Interviewer: The target is a bacterial DUF4242 domain-containing protein.

Target sequence: MFITIEHQIHDSAGFQQCAERVFPLPEALHVHQFLPAEDLSRAVCLYEAPSIDRLRDYLDPLLGQTSTQRYFPVAEAHAIGLPMQQLA

Starting antibody Fv, numbered sequentially along each chain: VH: QVQLQQSGPRLVRPSQTLSLTCAISGDSLSTFLVSWSWIRQSPSRGLEWLGRTFWAGDFHNDYAVSVKSRITVNPDTSRNQFTLQLNSVTPEDTALYYCARYAVIIIPQPRPGIDYWGQGTLVTVSS VL: QSALTQPASVSGSPGQSITISCTGTSSEVEDPRAVNWYQQHPDKAPKVLLYEVSKRASGVSSRFSGSKSGNTASLTISGLQAEDQADYHCSSRGTKEPLVFGGGTKLTVL

Predicted starting complex, target first:
């Protein structure tokens, strides 16, 4: 399923250091977009994952010291611009 | 295409400061989720990461434990370059020095790693 | 001592397959899944071959492949060619530093 993540970034240098530890993603997780705001106070991501819980359980421990993540499932039937699925 | 061009003296006396410059073309020093590193190579120690600078709204630095007391990496946004200063050098600092770009995201996929290296500068520390 | 252990040298004949290992410890390497591989010809800067154990960089031949088992990543070169004679370096994220390297492996093609 496609999931949008809103990151509220309260420590942008720490966020970069934490983002380095996010990769490699587990095989079931894929990131398609990373859209940081110009002031680096927030970012929007588009992920693919089996569930929001799987994605949150991976990302929140890695990023939670430097950002707050909010997860929203994408209404795929109404979405414009979703990528072709690249999952094996 | 990103290119990293190194400059600086190739001979440094013991106890002096080693100073090298890396000029960046095809990218900006002030790029989020990118860091700019210095790495050296010697026959006895192989490749050794020394330190980095990175922009995340402001510039920040990380340094290797082994050189932390002697190293400074300085960004210069007006010239789009960054410098290495290594103080109090000894013959053990003789090495081939590289600057490098480390990117968290390498389009189309996020893949942390070094994707561009400078040409290398052999620095000899001797009397 | 390097945070990642590689053999000092390996050799093979043209057409053969060879494997270079890269082993880390949990005390010095944060995540053995984050291993990258670099090729370095004499008098040249290193060049990335593989990201994240097995993902080939752009333009890298499918003769280069990677795998891992436990704390050991492996680079395999199939159909060995004379131009593969080079130094090969692995890297990963360290527990204290964002980047650590193996000691390097000299590949000789006989």
């Amino acid at each position: 399923m496609f999931i949008t993540i809103e990151h509220q970034i309260h420590d942008s240098a720490g966020f970069q250091q934490c983002a380095e530890r996010v990769f490699p993603l587990p095989e079931a997780l894929h990131v398609h977009q990373f859209l940081p705001a110009e002031d680096l106070s927030r970012a929007v991501c588009l992920y693919e994952a089996p569930s929001i819980d799987r994605l949150r359980d991976y990302l929140d421990p890695l990023l939670g010291q430097t950002s707050t993540q909010r997860y929203f499932p994408v209404a795929e039937a109404h979405a414009i611009g979703l990528p072709m699925q690249q999952l094996a | 295409q990103v290119q990293l061009q190194q400059s600086g003296p190739r001979l440094v006396r013991p106890s002096q400061t080693l100073s090298l410059t890396c000029a960046i073309s095809g990218d900006s020093l002030s790029t989020f989720l990118v860091s700019w590193s210095w790495i050296r190579q010697s026959p006895s120690r192989g490749l050794e990461w020394l330190g980095r600078t990175f922009w995340a709204g402001d510039f920040h630095n990380d340094y290797a434990v082994s050189v932390k007391s002697r190293i400074t990496v300085n960004p210069d946004t007006s010239r789009n370059q960054f410098t290495l200063q290594l103080n109090s050098v000894t013959p053990e600092d003789t090495a081939l020095y590289y600057c490098a770009r480390y990117a968290v995201i390498i389009i189309p996929q996020p893949r942390p790693g070094i994707d561009y290296w400078g040409q290398g500068t052999l620095v000899t520390v001797s009397s | 001592q390097s945070a990642l252990t590689q053999p000092a040298s390996v050799s093979g004949s043209p057409g053969q397959s060879i494997t270079i290992s890269c082993t880390g410890t949990s005390s010095e390497v944060e995540d053995p899944r984050a291993v990258n591989w670099y090729q370095q010809h004499p008098d040249k800067a290193p060049k990335v071959l593989l990201y994240e154990v097995s993902k080939r960089a752009s333009g890298v031949s499918s003769r280069f492949s990677g795998s891992k088992s436990g704390n050991t990543a492996s680079l395999t070169i199939s159909g060995l060619q004379a131009e593969d004679q080079a130094d090969y370096h692995c890297s990963s994220r360290g527990t204290k530093e964002p980047l650590v390297f193996g000691g390097g492996t000299k590949l000789t093609v006989l």

Designer: All structures and outcomes here are computed predictions, with nothing measured by experiment.

Interviewer: The first round is heavy L33→D, in CDR-H1. What happens?

Designer: The leucine rests against target Q16 and F34, with a backbone hydrogen bond to Q16. Aspartate is predicted to be strongly deleterious. No reliable bound arrangement emerges, so I can only infer that a charge is poorly tolerated beside the ring of target F34.

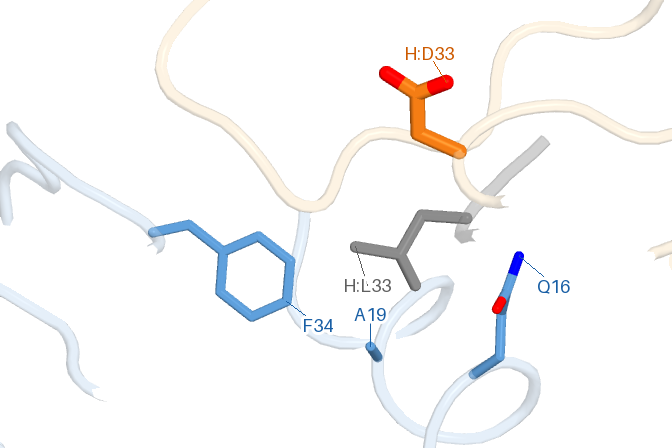
Heavy L33→D near target Q16, A19 and F34, with the old side chain gray, the new one orange and target residues blue. In every panel, a dashed line is a polar contact in that particular model; a bond that most other predictions lack is treated as absent in the text.

Interviewer: What about heavy F32→L/A56→S?

Designer: Heavy F32 touches target F15, F34, P36 and L40, while heavy A56, in CDR-H2, meets target S12 and A13. The pair is predicted to be neutral and is not kept. Leucine reaches only P36 and L40, and heavy W55 loses target L40, but serine adds a hydrogen bond to the A13 backbone. Gains and losses may cancel.

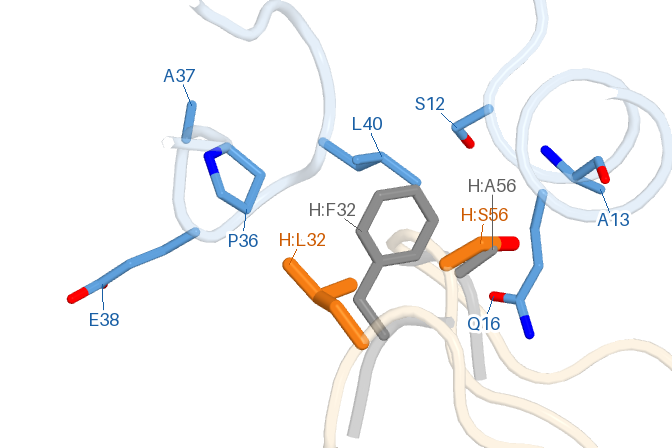
Heavy F32→L/A56→S with target S12, A13, P36 and L40.

Interviewer: How does light E52→W fare?

Designer: This CDR-L2 glutamate lies against target P24. The score is essentially unchanged, so glutamate stays. Tryptophan covers target F23 as well as P24, but the extra contact brings no evident advantage.

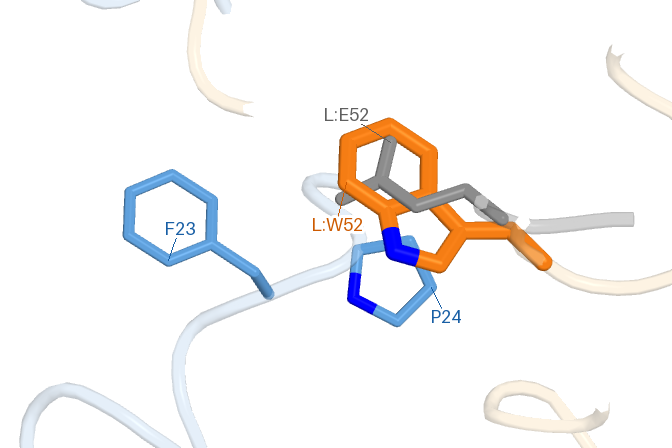
Light E52→W beside target F23 and P24.

Interviewer: And heavy F32→V/L33→Q?

Designer: Together, the original residues cover target F15, Q16, F34, P36 and L40. This variant is inferior by the score. Valine touches only P36, while glutamine keeps F34 and adds a hydrogen bond to Q16. Backbone hydrogen bonds from heavy V34 to target Q16 and heavy A56 to target S12 disappear. Thinner hydrophobic coverage may be responsible, though neither replacement is isolated.

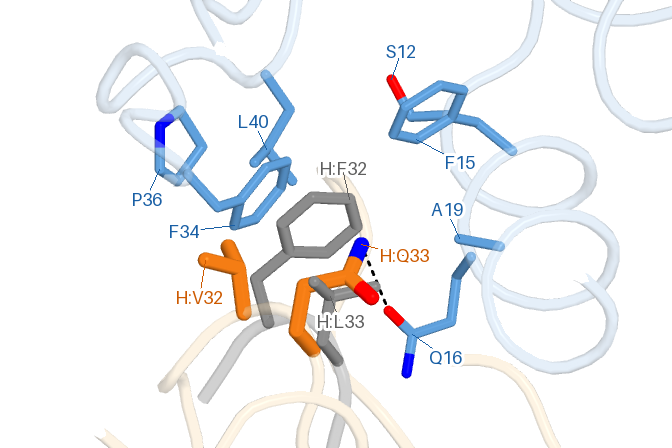
Heavy F32→V/L33→Q with target F15, Q16, F34, P36 and L40.

Interviewer: In CDR-H3, what does heavy V104→I do?

Designer: Valine contacts target E20 and F23. The replacement is predicted to be neutral, leaving the starting sequence as the best design so far. Isoleucine meets the same residues, so its extra carbon apparently finds little to do.

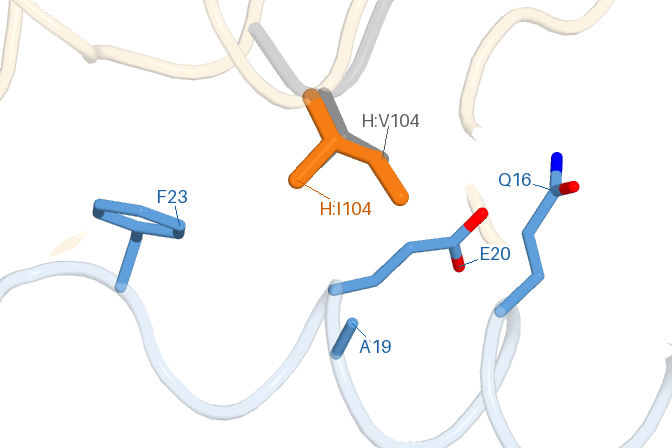
Heavy V104→I near target Q16, A19, E20 and F23.

Interviewer: What comes of heavy A56→N?

Designer: Alanine sits against S12 and A13 on a target helix, with a backbone hydrogen bond to S12. By the score, asparagine is far inferior. It adds hydrogen bonds to the backbone of both, yet heavy F32 loses target F15 and F34, and heavy F54 loses target A13. The larger side chain probably disturbs the surrounding fit.

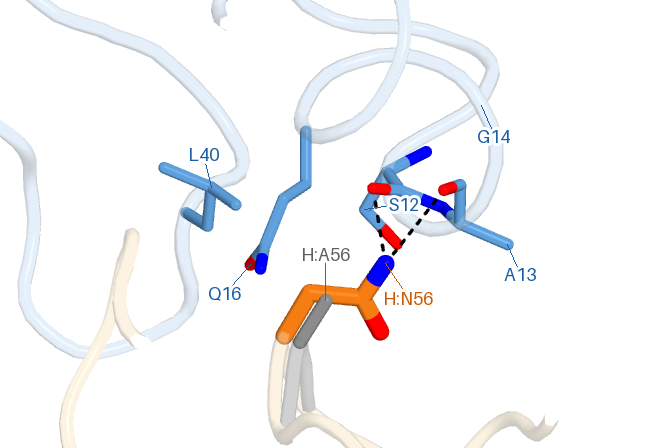
Heavy A56→N with target S12, A13, G14, Q16 and L40.

Interviewer: How about light P98→F, in CDR-L3?

Designer: Proline only grazes target E20. Phenylalanine is predicted to be beneficial and is carried forward. Its ring lies against E20, plausibly covering the carbon portion of that side chain. This seems to outweigh losing the hydrogen bond from heavy D62 to target Q17 and the contact between light R93 and target R21.

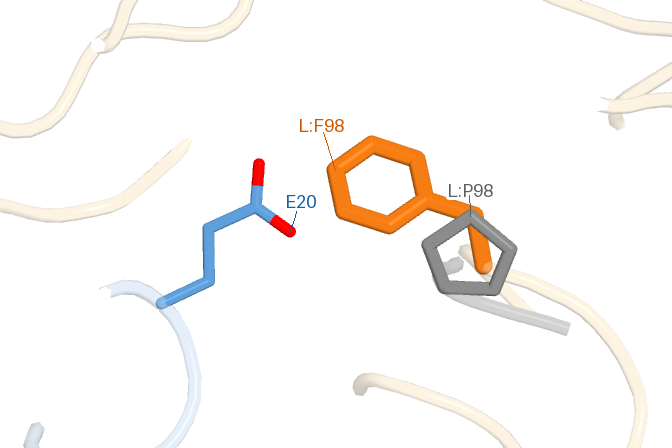
Light P98→F beside target E20.

Interviewer: On that background, what does heavy A56→L give?

Designer: The alanine still adjoins target S12 and A13. Leucine comes out far inferior to the best design so far by the score. It preserves those contacts and also reaches target Q16 and L40, so the contacts alone don't explain the result. Considering asparagine and serine too, I suspect only a small residue fits comfortably.

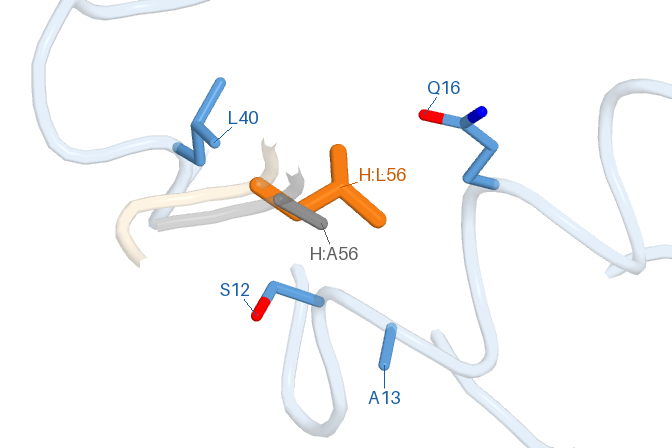
Heavy A56→L among target S12, A13, Q16 and L40.

Interviewer: What happens with heavy I106→L/light R93→L?

Designer: Heavy I106 touches target V31, and light R93 hydrogen-bonds to the backbone of target E20 and F23. The prediction is neutral, and neither is adopted. Heavy L106 has no lasting contact, while light L93 trades the hydrogen bonds for contact with target R21. Those bonds may be worth little more than bonds to water, though the pairing obscures individual effects.

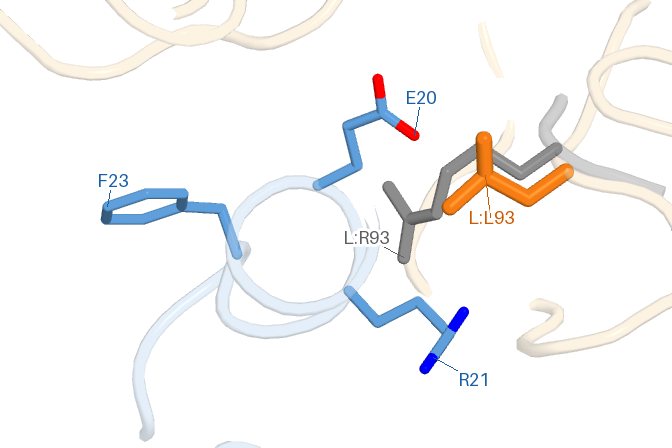
Light R93→L near target E20, R21 and F23.

Interviewer: And heavy I107→Q?

Designer: This CDR-H3 isoleucine just brushes target H32. The variant is level by the score and is set aside. Glutamine finds no stable partner, suggesting a peripheral position, although heavy F32 picks up target Q16.

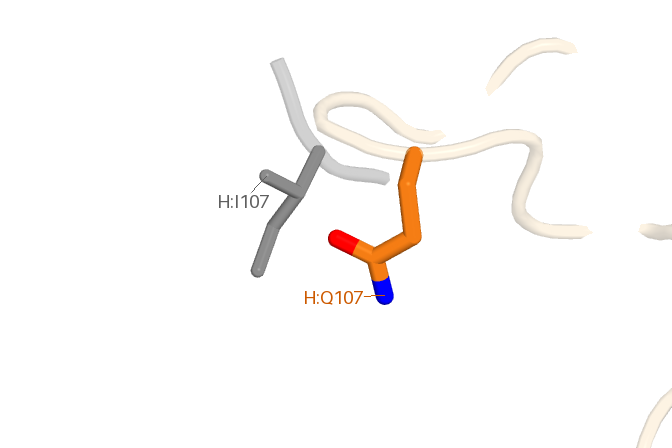
Heavy I107→Q, with the old binder laid onto the new pose and no target residue close enough to draw.

Interviewer: Further along that loop, what about heavy P112→I?

Designer: Proline contacts target F23. Isoleucine is superior by the score and joins light F98 in the best design so far. It spans target E20 and F23. Meanwhile, heavy P110 exchanges target F23 for L25 and H30, and heavy I106 gains target H32. Both the longer reach and release from proline's backbone constraint may help the loop settle.

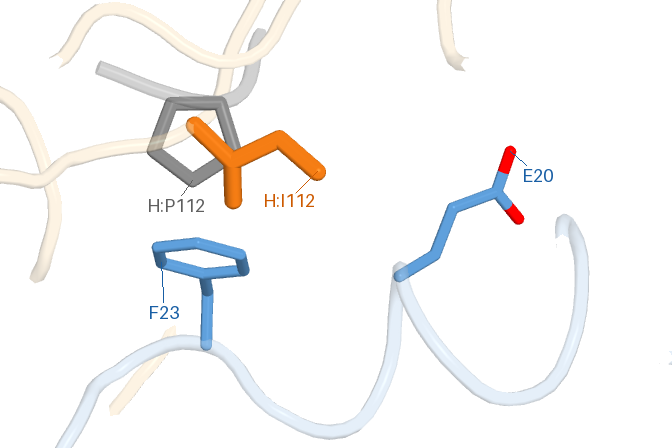
Heavy P112→I beside target E20 and F23.

Interviewer: How does heavy L33→M compare?

Designer: Leucine is still seated on target Q16 and F34. Methionine is predicted to be deleterious. It adds target F15 and A19, while CDR-H3 contacts rearrange, with heavy P110 losing target L25 and H30. A longer, more flexible chain may suit this site less well than branched leucine, despite touching more.

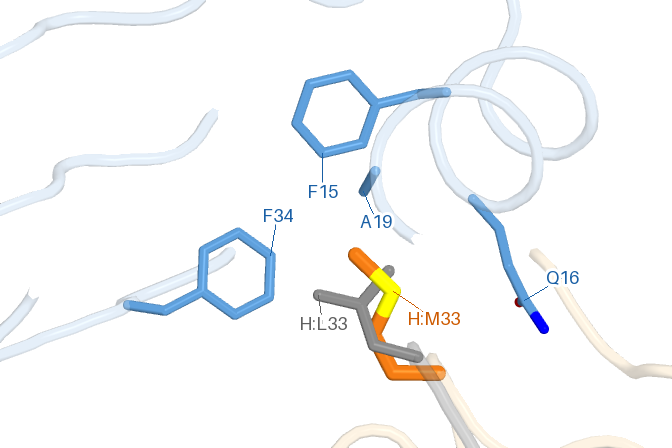
Heavy L33→M with target F15, Q16, A19 and F34.

Interviewer: What is the result of heavy I107→D/light K96→N?

Designer: Neither original residue, in CDR-H3 and CDR-L3 respectively, touches the target consistently. The combination is predicted to be beneficial, and both replacements are kept. The new residues make no persistent contact either, so contacts offer no explanation. A more negative charge or altered loop preferences could matter, but neither replacement can take the credit alone.

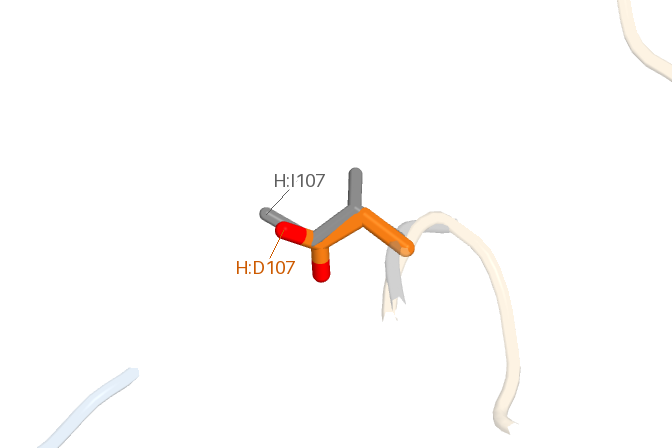
Heavy I107→D, with no target residue near enough to show.

Interviewer: Where does heavy I112→T/light A34→V land?

Designer: Heavy I112 lies across target E20 and F23, and light A34, in CDR-L1, meets target P24. The pair is far inferior by the score. Threonine keeps F23 but loses E20, valine stays on P24, and heavy P110 loses target L25. A smaller polar residue may undo useful packing, or valine may crowd its site; this round cannot separate the two.

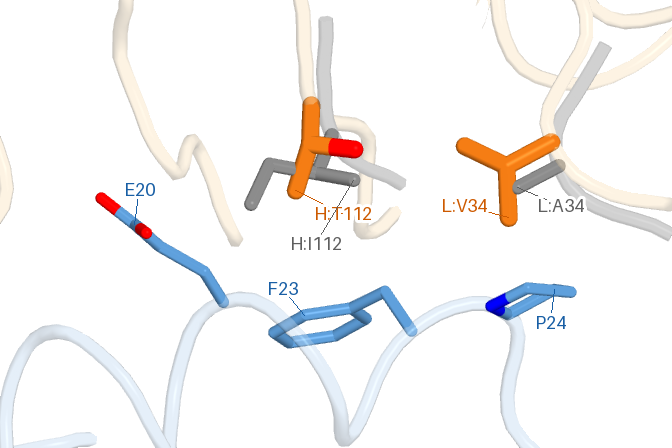
Heavy I112→T/light A34→V with target E20, F23 and P24.

Interviewer: What about heavy R52→H/light R33→F?

Designer: Heavy R52, in CDR-H2, forms a salt bridge with target E20, and light R33 leans on target P24. The predicted effect is strongly deleterious. Neither new residue maintains contact with the target. Histidine is shorter and mostly uncharged, making the lost salt bridge a likely cause, although the light replacement may contribute.

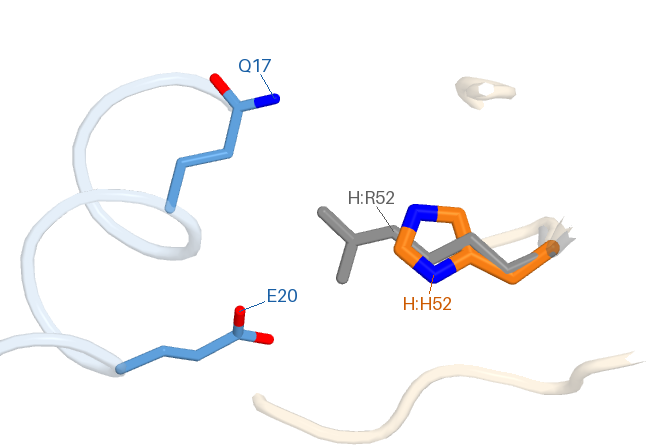
Heavy R52→H near target Q17 and E20.

Interviewer: And light D31→V, in CDR-L1?

Designer: Aspartate only skims target F23 and P24. Valine is predicted to be neutral and is not retained. It has no regular target contact. Light R33 gains a hydrogen bond to the target P24 backbone, while light R93 loses one to target E20 and approaches the similarly charged target R21. These shifts may offset each other.

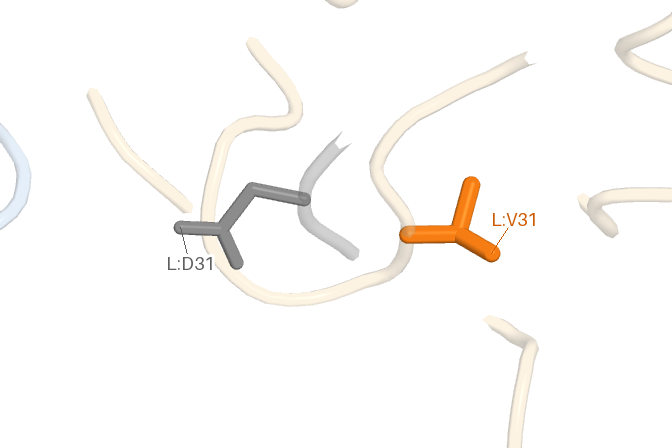
Light D31→V, with the old binder overlaid on the new pose and no target residue within drawing range.

Interviewer: What does heavy Y102→F do?

Designer: This CDR-H3 tyrosine rests on target E20. The score hardly moves, so tyrosine remains. Without the hydroxyl, the ring no longer holds that contact, which suggests it contributes little.

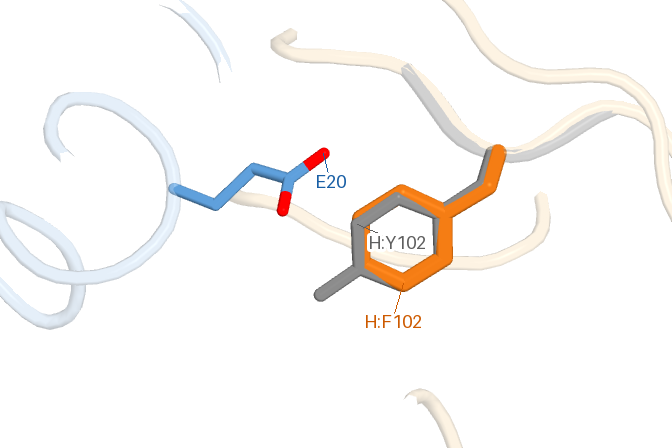
Heavy Y102→F beside target E20.

Interviewer: How does heavy L33→F turn out?

Designer: Leucine has its usual partners, target Q16 and F34. Phenylalanine is far inferior by the score. It also reaches target F15, A19 and L40, but heavy F32 loses target F15 and F34, and heavy V34 loses its backbone hydrogen bond to target Q16. The new ring seems to compete with its neighbor for the same surface.

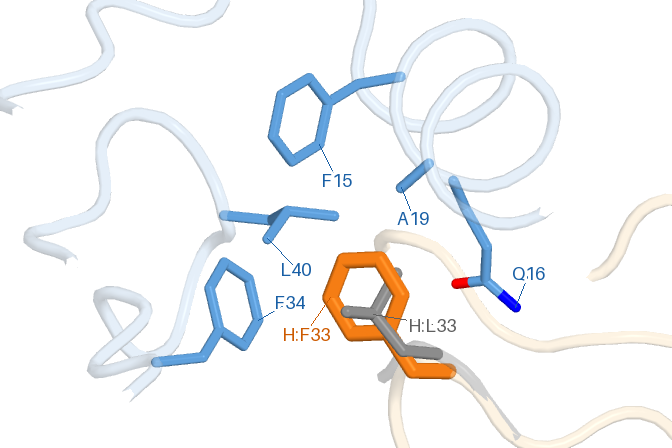
Heavy L33→F among target F15, Q16, A19, F34 and L40.

Interviewer: Which design is best overall?

Designer: It carries heavy I107→D/P112→I and light K96→N/P98→F. It is far superior to the start by the score, and its interface is predicted with confidence.

Final sequence: VH: QVQLQQSGPRLVRPSQTLSLTCAISGDSLSTFLVSWSWIRQSPSRGLEWLGRTFWAGDFHNDYAVSVKSRITVNPDTSRNQFTLQLNSVTPEDTALYYCARYAVIIDPQPRIGIDYWGQGTLVTVSS VL: QSALTQPASVSGSPGQSITISCTGTSSEVEDPRAVNWYQQHPDKAPKVLLYEVSKRASGVSSRFSGSKSGNTASLTISGLQAEDQADYHCSSRGTNEFLVFGGGTKLTVL

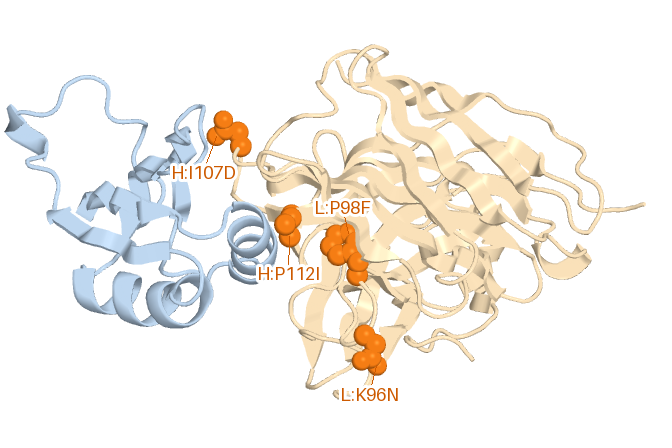
The whole final complex, with the target pale blue, the binder pale orange and side chains that differ from the start as orange spheres.

Interviewer: What does this target want from a binder?

Designer: The predictions favor a closely fitted hydrophobic cover over target F15, F34, P36 and L40, supplied by heavy F32, L33 and W55, with backbone hydrogen bonds to target Q16 and S12 alongside. Heavy position 33 prefers leucine to every alternative tried, and heavy 56 appears to need a small side chain.

Around target E20 and F23, they favor an aromatic residue at light 98 and isoleucine at heavy 112, probably supported by the heavy R52 salt bridge. Away from direct contact, heavy D107 and light N96 are favored as a pair, for reasons that remain unclear.

They argue against charge or extra bulk at heavy 33, larger residues at heavy 56, and replacing heavy R52 and light R33 together. At heavy 33 and 56 especially, a side chain can touch more of the target and still give a poorer predicted fit.